Interviewer: The target is a DUF3892 domain-containing protein from an unclassified Lactococcus.

Target sequence: MAYQITGIHVSTDTLTHKEIITKVQLSDGTTESVEQVIRYLDSNYDYFYATKNGKQERLQAIHDSILETHLQTKNCNKQQDSMFELPRF

Starting antibody Fv, with heavy (HC) and light (LC) chains each numbered sequentially: VH: QVQLQQSGAELVRPGTSVKVSCKASGYSFTKKTVEWIKQRPGQGLEWIGVIYPSYDKVNYNEKFRVKATLTADKSSSTAYMQLSSLTSDDSAVYFCARFPYDYWGQGTLVTVSA VL: DIVMTQAAPSVPVTPGESVSISCRSSKSFPPSEVRHTLFWFLQRPGQSPQVLIYRLSERASGVPDRFSGSGSGTAFTLRISRVEAEDVGVYYCMQDLTDISTFGSGTRLEIK

Computed backbone of the complex, before any changes:
Amino acid sequence: MAYQITGIHVSTDTLTHKEIITKVQLSDGTTESVEQVIRYLDSNYDYFYATKNGKQERLQAIHDSILETHLQTKNCNKQQDSMFELPRF
Amino acid sequence: QVQLQQSGAELVRPGTSVKVSCKASGYSFTKKTVEWIKQRPGQGLEWIGVIYPSYDKVNYNEKFRVKATLTADKSSSTAYMQLSSLTSDDSAVYFCARFPYDYWGQGTLVTVSA
Amino acid sequence: DIVMTQAAPSVPVTPGESVSISCRSSKSFPPSEVRHTLFWFLQRPGQSPQVLIYRLSERASGVPDRFSGSGSGTAFTLRISRVEAEDVGVYYCMQDLTDISTFGSGTRLEIK
Repeated sequence: MAYQITGIHVSTDTLTHKEIITKVQLSDGTTESVEQVIRYLDSNYDYFYATKNGKQERLQAIHDSILETHLQTKNCNKQQDSMFELPRF
Repeated sequence: QVQLQQSGAELVRPGTSVKVSCKASGYSFTKKTVEWIKQRPGQGLEWIGVIYPSYDKVNYNEKFRVKATLTADKSSSTAYMQLSSLTSDDSAVYFCARFPYDYWGQGTLVTVSA
Repeated sequence: DIVMTQAAPSVPVTPGESVSISCRSSKSFPPSEVRHTLFWFLQRPGQSPQVLIYRLSERASGVPDRFSGSGSGTAFTLRISRVEAEDVGVYYCMQDLTDISTFGSGTRLEIK
């Protein structure tokens, strides 16, 4: 089953001054913490979102980073992940 | 084939420590959490805590934060739970499981003999 | 601390009948937050627990459609239609809040 993300909740990392995603909102109006999304991604559940151009992008959990575990768009080859363009709540 | 194989039963004395192992096979160990659950004889289930093996993060039920220590060895795909300062209240079956609880270990009986 | 209460310690049932098992949480959550936290488990005699329902109402792989979960606020229900002999055991609810998980006290399903 694949879950559609329609919004993000962000905060600013005090060390790096970069935005980090802390929660997501799903198309059914429910919210999940990033940690909860990661637990489900690691159990072979899929999350996706629609870009401004209508393309669907899938998520992955990044565990092998020197940074903290986080969410990232699959096959992201841009400096900035388009997931951050989702509506904020 | 996913399997969580736990170490064998332990008979121990009060005031000592015991270490229970949970060896994972059939999946990528670092891609799943390991959850630990206590069940006293004839009693219900109590969640002890969770370990994220890829980065050694642990969350504990506050009731067990001093009692239990969760670790993982990625090279052997094995999670461990150490119980310290054992009392008779610690006599129970201890389970490991992976999120979302689709596979459980067989349980490890720990008996603390007064 | 969240307490999950299953008020009935046991429920008798005749095979072929339907039964409901109730679970209540000590804290109410907005509907947007609670749906993804609730699990139901079955522990058959002498066995490890097995997951039946997660995310409030989603059946685990291999679980028949005669098992269904529902609820909101503080009240949650597992319904078992057309109970079979292999359904005997202890049923637990659990609320997974990511940083802590709390099991209910358990409800034993017994064949009368």

Designer: All structures and binding effects here are computed estimates, untested by experiment.

Interviewer: In CDR-H2, HC Ser54 has no steady contact, and HC Tyr55 rests against target His63. If the binder carried HC p.Ser54Gln and p.Tyr55His, would its predicted binding get stronger?

Designer: No, it would weaken. The model cannot place this mutant confidently, so there are no contacts to explain why.

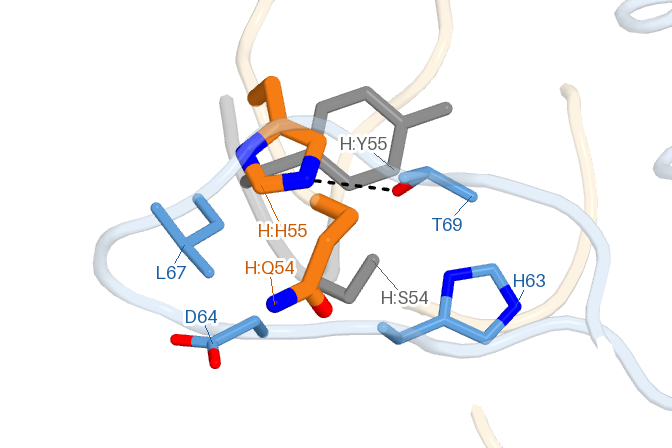
HC p.Ser54Gln and p.Tyr55His near target His63 and Thr69, with old side chains gray, new ones orange and target residues blue. Each close-up shows one of several predicted models, with close polar atoms joined by dashes; the text follows the consensus of the predictions, so the two can differ.

Interviewer: HC Thr33 grazes target Arg39, while LC Arg55 in CDR-L2 hydrogen-bonds to target Tyr3, packs against Tyr3 and Tyr40, and forms a salt bridge with Glu32. Does combining HC p.Thr33Asp, HC p.Ser54Tyr and LC p.Arg55Trp weaken or strengthen predicted binding?

Designer: It weakens it greatly, and no reliable pose emerges. Tryptophan cannot supply arginine's salt bridge, though either HC mutation could also be responsible.

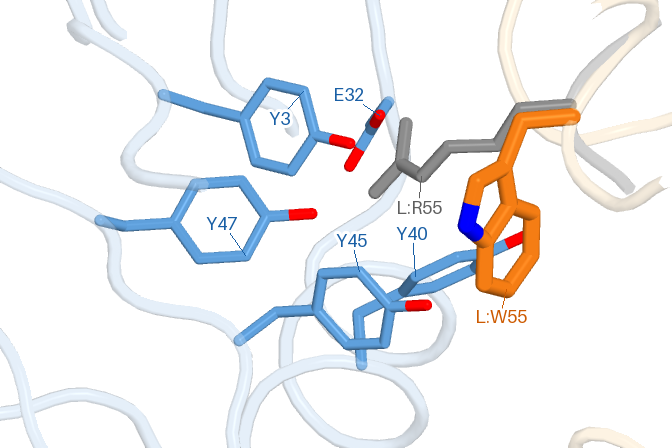
LC p.Arg55Trp with target Tyr3, Glu32 and Tyr40.

Interviewer: HC Lys32 in CDR-H1 leans on target Ser43. What does HC p.Lys32Arg do to predicted affinity?

Designer: Nothing meaningful. Arginine keeps that contact and adds a hydrogen bond to the target's Asp42 backbone. The two long, positive side chains seem interchangeable here, and the starting design remains the current lead.

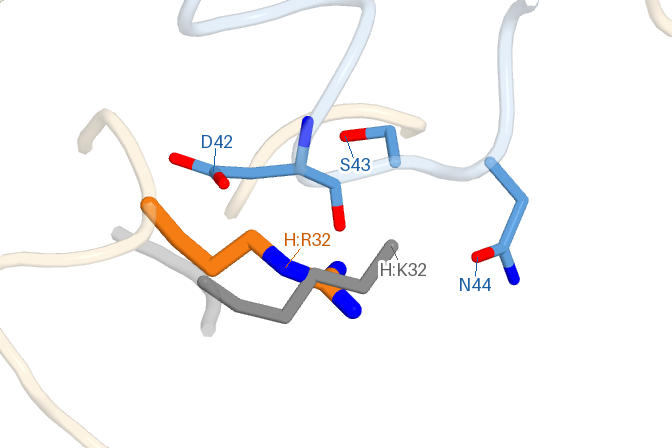
HC p.Lys32Arg with target Asp42, Ser43 and Asn44.

Interviewer: HC Tyr52 brushes target Arg39, and LC framework residue Tyr54 brushes target Tyr45. Would HC p.Tyr52Asp with LC p.Tyr54Phe and p.Arg55His improve modeled binding?

Designer: No, it would fall sharply, leaving the pose uncertain. Histidine lacks arginine's reach and dependable charge, and aspartate removes an aromatic ring, but their effects cannot be separated.

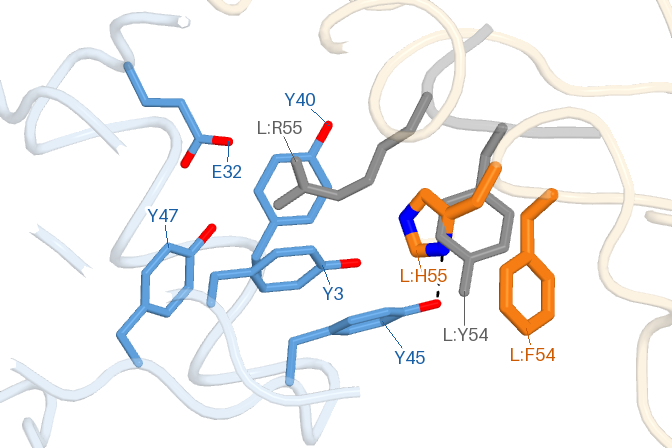
LC p.Tyr54Phe and p.Arg55His with target Tyr3, Glu32, Tyr40 and Tyr45.

Interviewer: HC Phe99 in CDR-H3 sits against target Arg39 and Tyr40, its backbone bonding to Ser43. LC Ser32 makes a backbone hydrogen bond with target Thr31, and LC Phe39 skims target Tyr40. Do HC p.Phe99Trp, LC p.Ser32Ala and LC p.Phe39Met together weaken or strengthen binding?

Designer: They weaken it considerably in the prediction, which offers no trustworthy pose. Tryptophan may be too bulky against the target helix, although this mutant does not isolate it.

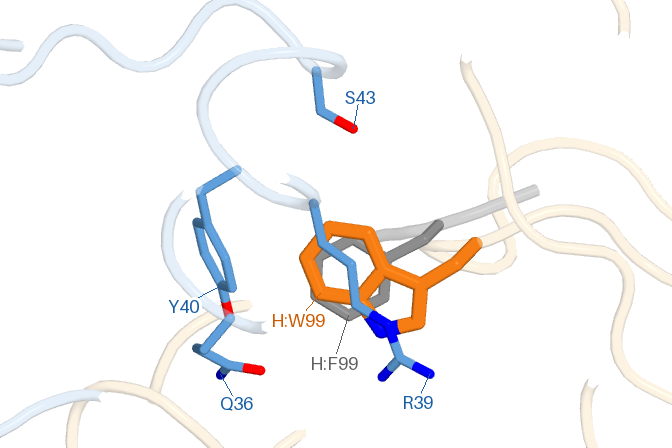
HC p.Phe99Trp with target Gln36, Arg39, Tyr40 and Ser43.

Interviewer: Back in CDR-H2, HC Tyr52 has its faint contact with target Arg39, and HC Tyr55 lies on target His63. What do HC p.Tyr52Phe and p.Tyr55Phe do to computed affinity?

Designer: They raise it greatly, making this the current lead. The pose shifts: HC Phe52 packs against target Glu35 and Arg39, and HC Phe55 against Glu35, Ile38 and Thr69. HC Lys31, Thr33 and Lys57 gain contacts, while LC Ser32 and His36 lose some. Without their hydroxyls, the rings may settle more easily against isoleucine and the hydrocarbon stems of the charged residues. The credit belongs to the pair.

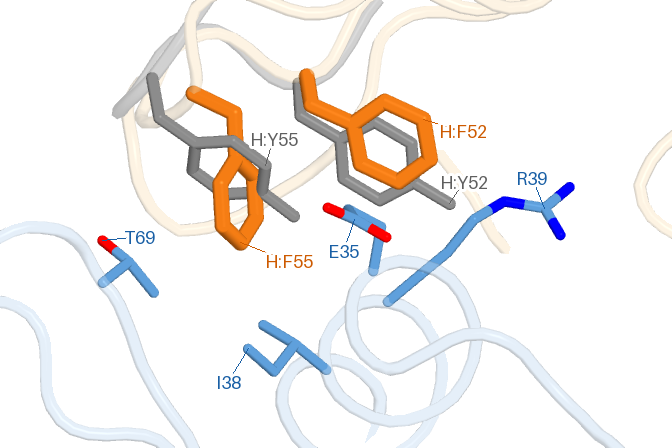
HC p.Tyr52Phe and p.Tyr55Phe with target Glu35, Ile38, Arg39 and Thr69.

Interviewer: HC Lys32 now bonds to the target's Asp42 backbone, HC Phe99 contacts target Arg39, Tyr40 and Ser43, and LC Tyr54 still grazes target Tyr45. Would adding HC p.Lys32Phe, HC p.Phe99Gln and LC p.Tyr54Leu tighten predicted binding?

Designer: No, it would be far weaker, with no dependable pose. Losing lysine's hydrogen-bond donor and the central ring at HC 99 could both be costly.

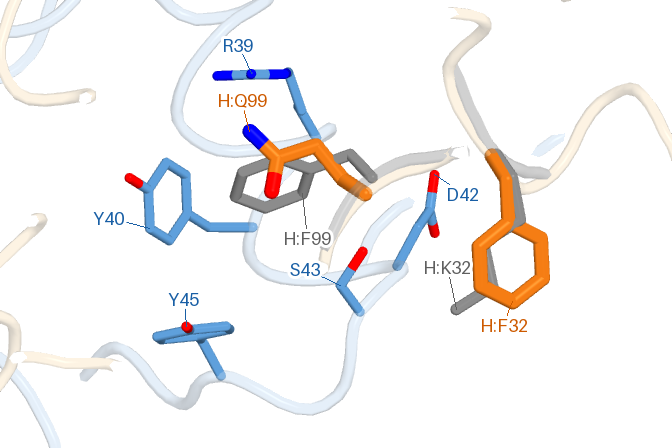
HC p.Lys32Phe and p.Phe99Gln with target Arg39, Tyr40, Asp42 and Ser43.

Interviewer: LC Asp96 in CDR-L3 forms a salt bridge with target Arg39 and hydrogen-bonds to Tyr40. Does LC p.Asp96Tyr weaken or strengthen modeled binding?

Designer: It weakens it severely, and the model no longer settles on a pose. This single mutation swaps a compact acid for a large neutral ring, so the lost charge pairing, crowding or both are likely causes.

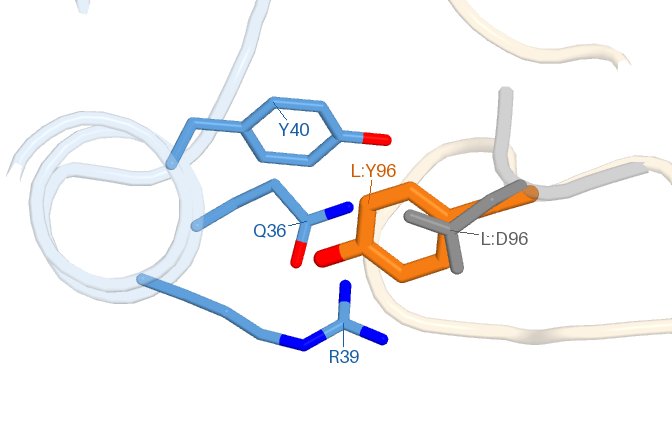
LC p.Asp96Tyr with target Gln36, Arg39 and Tyr40.

Interviewer: HC Asp56 and Val58 make no lasting contact, while LC Arg35 in CDR-L1 lies against target Tyr3 and Leu26. What do HC p.Asp56Gly, HC p.Val58Thr and LC p.Arg35Asp do to expected affinity?

Designer: They lower it. Neither HC position gains a contact, and LC Asp35 only brushes target Met1. An acid may sit poorly near target Asp28 and Glu32, or glycine may loosen CDR-H2.

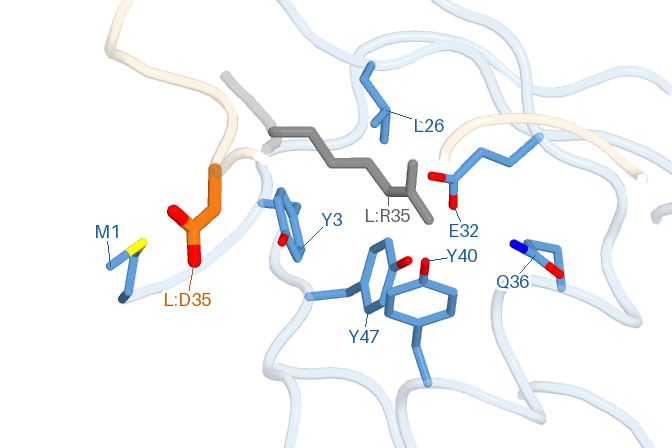
LC p.Arg35Asp with target Met1, Tyr3, Leu26 and Glu32.

Interviewer: Near LC Arg35, LC Thr37 presses on target Tyr40. LC Arg55 now bonds to the target's Met1 backbone and packs against Tyr45. Would LC p.Arg35Tyr, p.Thr37Ile and p.Arg55Tyr make predicted binding stronger?

Designer: No, weaker. LC Tyr35 meets target Met1, LC Ile37 scarcely reaches target Tyr40, and LC Tyr55 rests on Tyr40 while bonding to the Ser43 backbone. These contacts apparently fail to make up for the old ones.

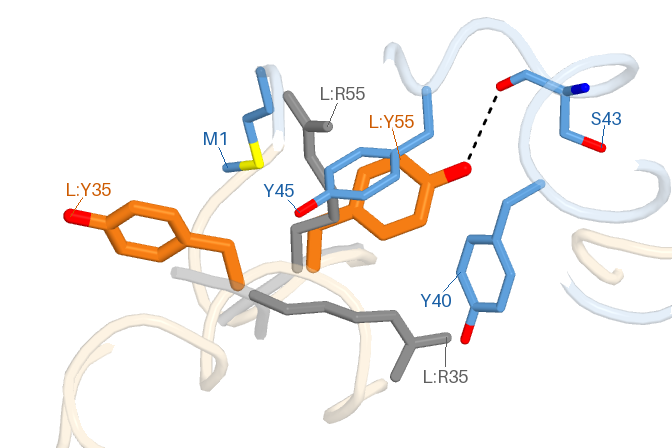
LC p.Arg35Tyr and p.Arg55Tyr with target Met1, Tyr40, Ser43 and Tyr45.

Interviewer: HC Lys31 lies against target His63, LC Thr37 against target Tyr40, and LC Thr98 bonds through its backbone to target Gln36. Do HC p.Lys31Arg, LC p.Thr37Glu and LC p.Thr98Glu weaken or strengthen computed binding?

Designer: They strengthen it, and all three enter the current lead. HC Arg31 adds a hydrogen bond to target His63. LC Glu37 bonds to target Tyr3 and packs against Tyr3 and Tyr40, while LC Glu98 reaches target Thr30 and bonds to the Thr31 backbone. LC Glu33 and Asp96 also gain contacts, though HC Phe99 loses its backbone bond. Longer polar side chains plausibly reach partners the shorter ones miss, but none earns individual credit.

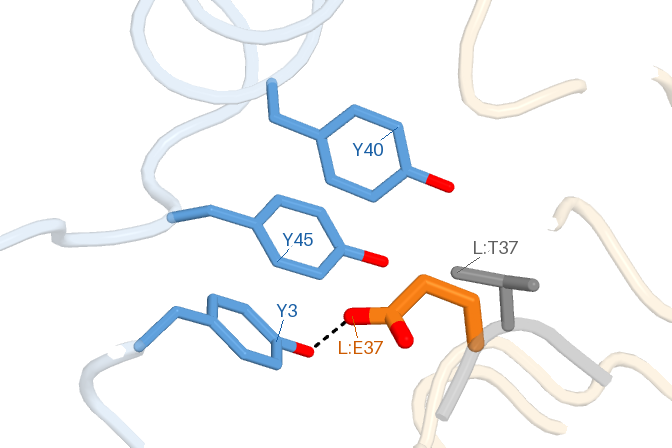
LC p.Thr37Glu with target Tyr3, Tyr40 and Tyr45.

Interviewer: In this lead, LC Arg35 forms a salt bridge with target Glu32. What does LC p.Arg35Gln do to predicted affinity?

Designer: It raises it, so glutamine joins the current lead. LC Gln35 only grazes target Met1 and Tyr3, and LC Glu37 loses its packing on Tyr3. However, LC His36 gains hydrogen bonds to target Asp28 and Thr30. The benefit may be indirect, with a smaller neutral residue letting the loop seat its neighbor better.

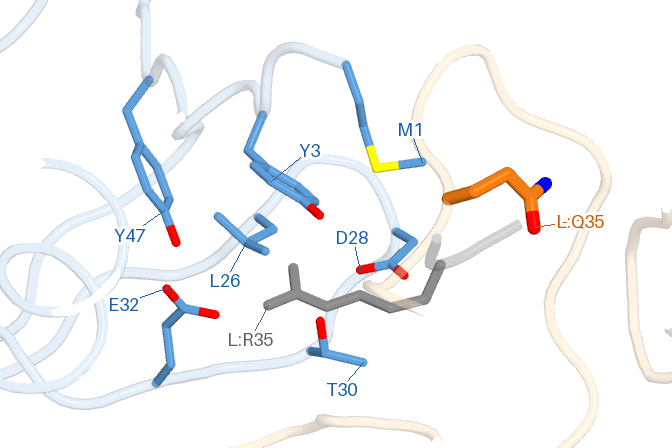
LC p.Arg35Gln with target Met1, Tyr3, Asp28, Thr30 and Glu32.

Interviewer: LC Glu37 now contacts target Tyr3, Tyr40 and Tyr45, LC Glu98 holds target Thr30 and Thr31, and HC Asp56 still has no steady partner. Would HC p.Asp56Gly with LC p.Glu37Asn and p.Glu98Val improve modeled binding?

Designer: No, it would drop steeply. HC Gly56 finds no partner, LC Asn37 has just a hydrogen bond to target Tyr40, and LC Val98 turns toward target Gln36 and Arg39. LC Asp99 also loses its hold on target Ser33 and Gln36. The shorter side chains may unravel a shared polar network.

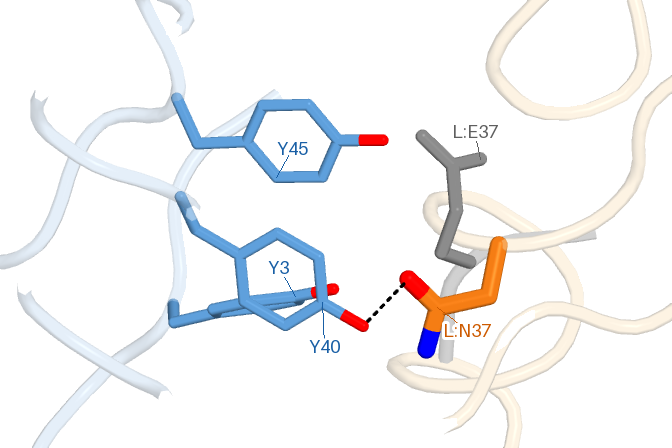
LC p.Glu37Asn with target Tyr3, Tyr40 and Tyr45.

Interviewer: With LC Glu98 packed against target Thr30 and bonded to the Thr31 backbone, does LC p.Glu98Met alone weaken or strengthen predicted binding?

Designer: It weakens it. Methionine keeps the packing but not the hydrogen bond. LC His36 also loses its bond to target Thr30, although LC Pro30 picks up target Asp28. Length alone seems insufficient without the polar tip.

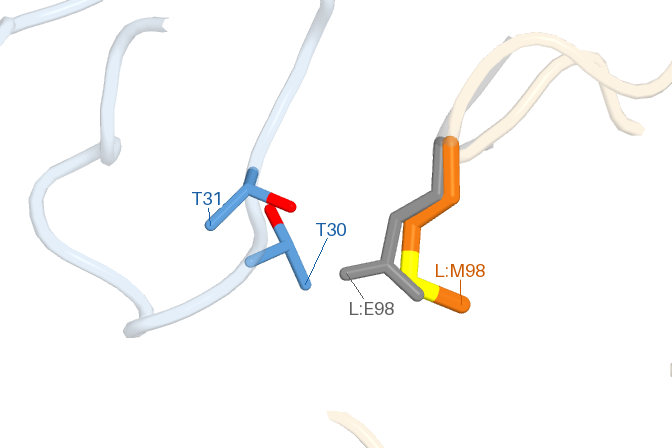
LC p.Glu98Met with target Thr30 and Thr31.

Interviewer: HC Arg31 bonds to target His63, HC Lys32 to the target's Asp42 backbone, and LC Gln35 skims target Met1 and Tyr3. What do HC p.Arg31Leu, HC p.Lys32Ser and LC p.Gln35Asn do to computed affinity?

Designer: They lower it drastically, and the placement becomes unreliable. Removing both long hydrogen-bond donors from CDR-H1 is a plausible cause, though the LC mutation may contribute.

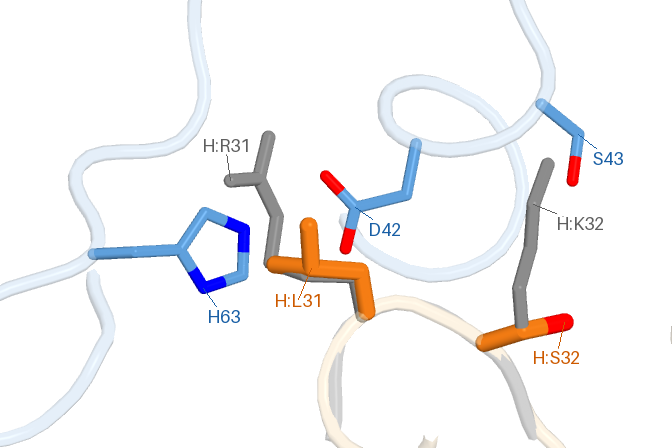
HC p.Arg31Leu and p.Lys32Ser with target Asp42, Ser43 and His63.

Interviewer: LC Phe39 lightly touches target Tyr45, and LC Leu97 lightly touches target Thr30. Would LC p.Phe39Tyr and p.Leu97Phe strengthen predicted binding?

Designer: No, it would be much weaker. LC Tyr39 bonds to target Tyr45, LC Phe97 packs against target Thr30, and LC Pro30 and Glu37 gain contacts. Yet LC His36 loses its grip on target Asp28 and Thr30. The added bulk may displace that histidine, costing more than the new contacts provide.

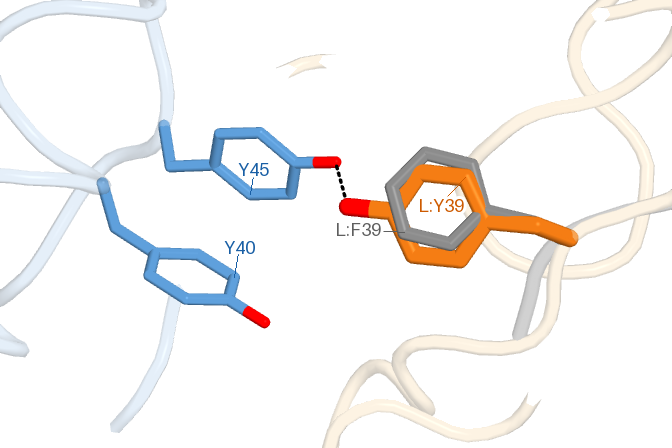
LC p.Phe39Tyr with target Tyr40 and Tyr45.

Interviewer: Which design comes out best overall?

Designer: The one carrying HC p.Lys31Arg, p.Tyr52Phe and p.Tyr55Phe with LC p.Arg35Gln, p.Thr37Glu and p.Thr98Glu. It is predicted to bind far better than the start, with a confidently modeled interface.

Its sequence is: VH: QVQLQQSGAELVRPGTSVKVSCKASGYSFTRKTVEWIKQRPGQGLEWIGVIFPSFDKVNYNEKFRVKATLTADKSSSTAYMQLSSLTSDDSAVYFCARFPYDYWGQGTLVTVSA VL: DIVMTQAAPSVPVTPGESVSISCRSSKSFPPSEVQHELFWFLQRPGQSPQVLIYRLSERASGVPDRFSGSGSGTAFTLRISRVEAEDVGVYYCMQDLEDISTFGSGTRLEIK

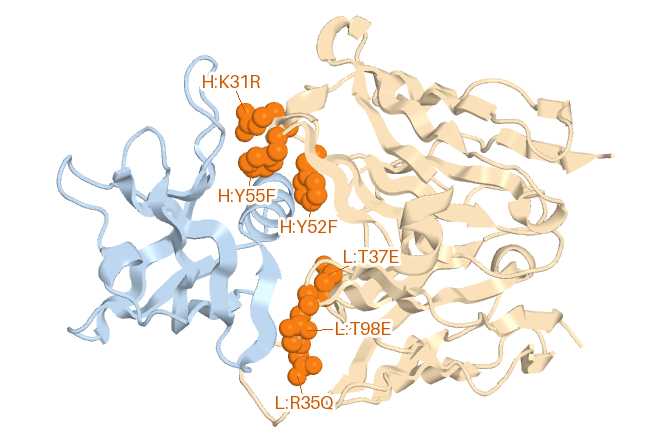
The whole complex, with the target pale blue, the binder pale orange and side chains that differ from the start as orange spheres.

Interviewer: What does this target want from a binder?

Designer: The predictions favor phenylalanines at HC 52, 55 and 99, covering the target helix from Glu35 to Ser43, with acids at HC 35 and LC 96 pairing with target Arg39. They favor long, positive side chains at HC 31 and 32 for target His63 and Asp42, and at HC 57 for target Glu35.

On the LC, they favor Glu37 among the target's tyrosines, Arg55 beside target Tyr45, and Glu98 and Asp99 along target Thr30 to Ser33. Glutamine at LC 35 appears to help LC His36 bond to target Asp28 and Thr30.

The clearest things to avoid are a bulky neutral ring at LC 96 and a nonpolar tip at LC 98. Combined mutations also argue, less directly, against replacing HC Phe99 or LC Arg55, shortening the long polar side chains, or adding bulk that unseats LC His36.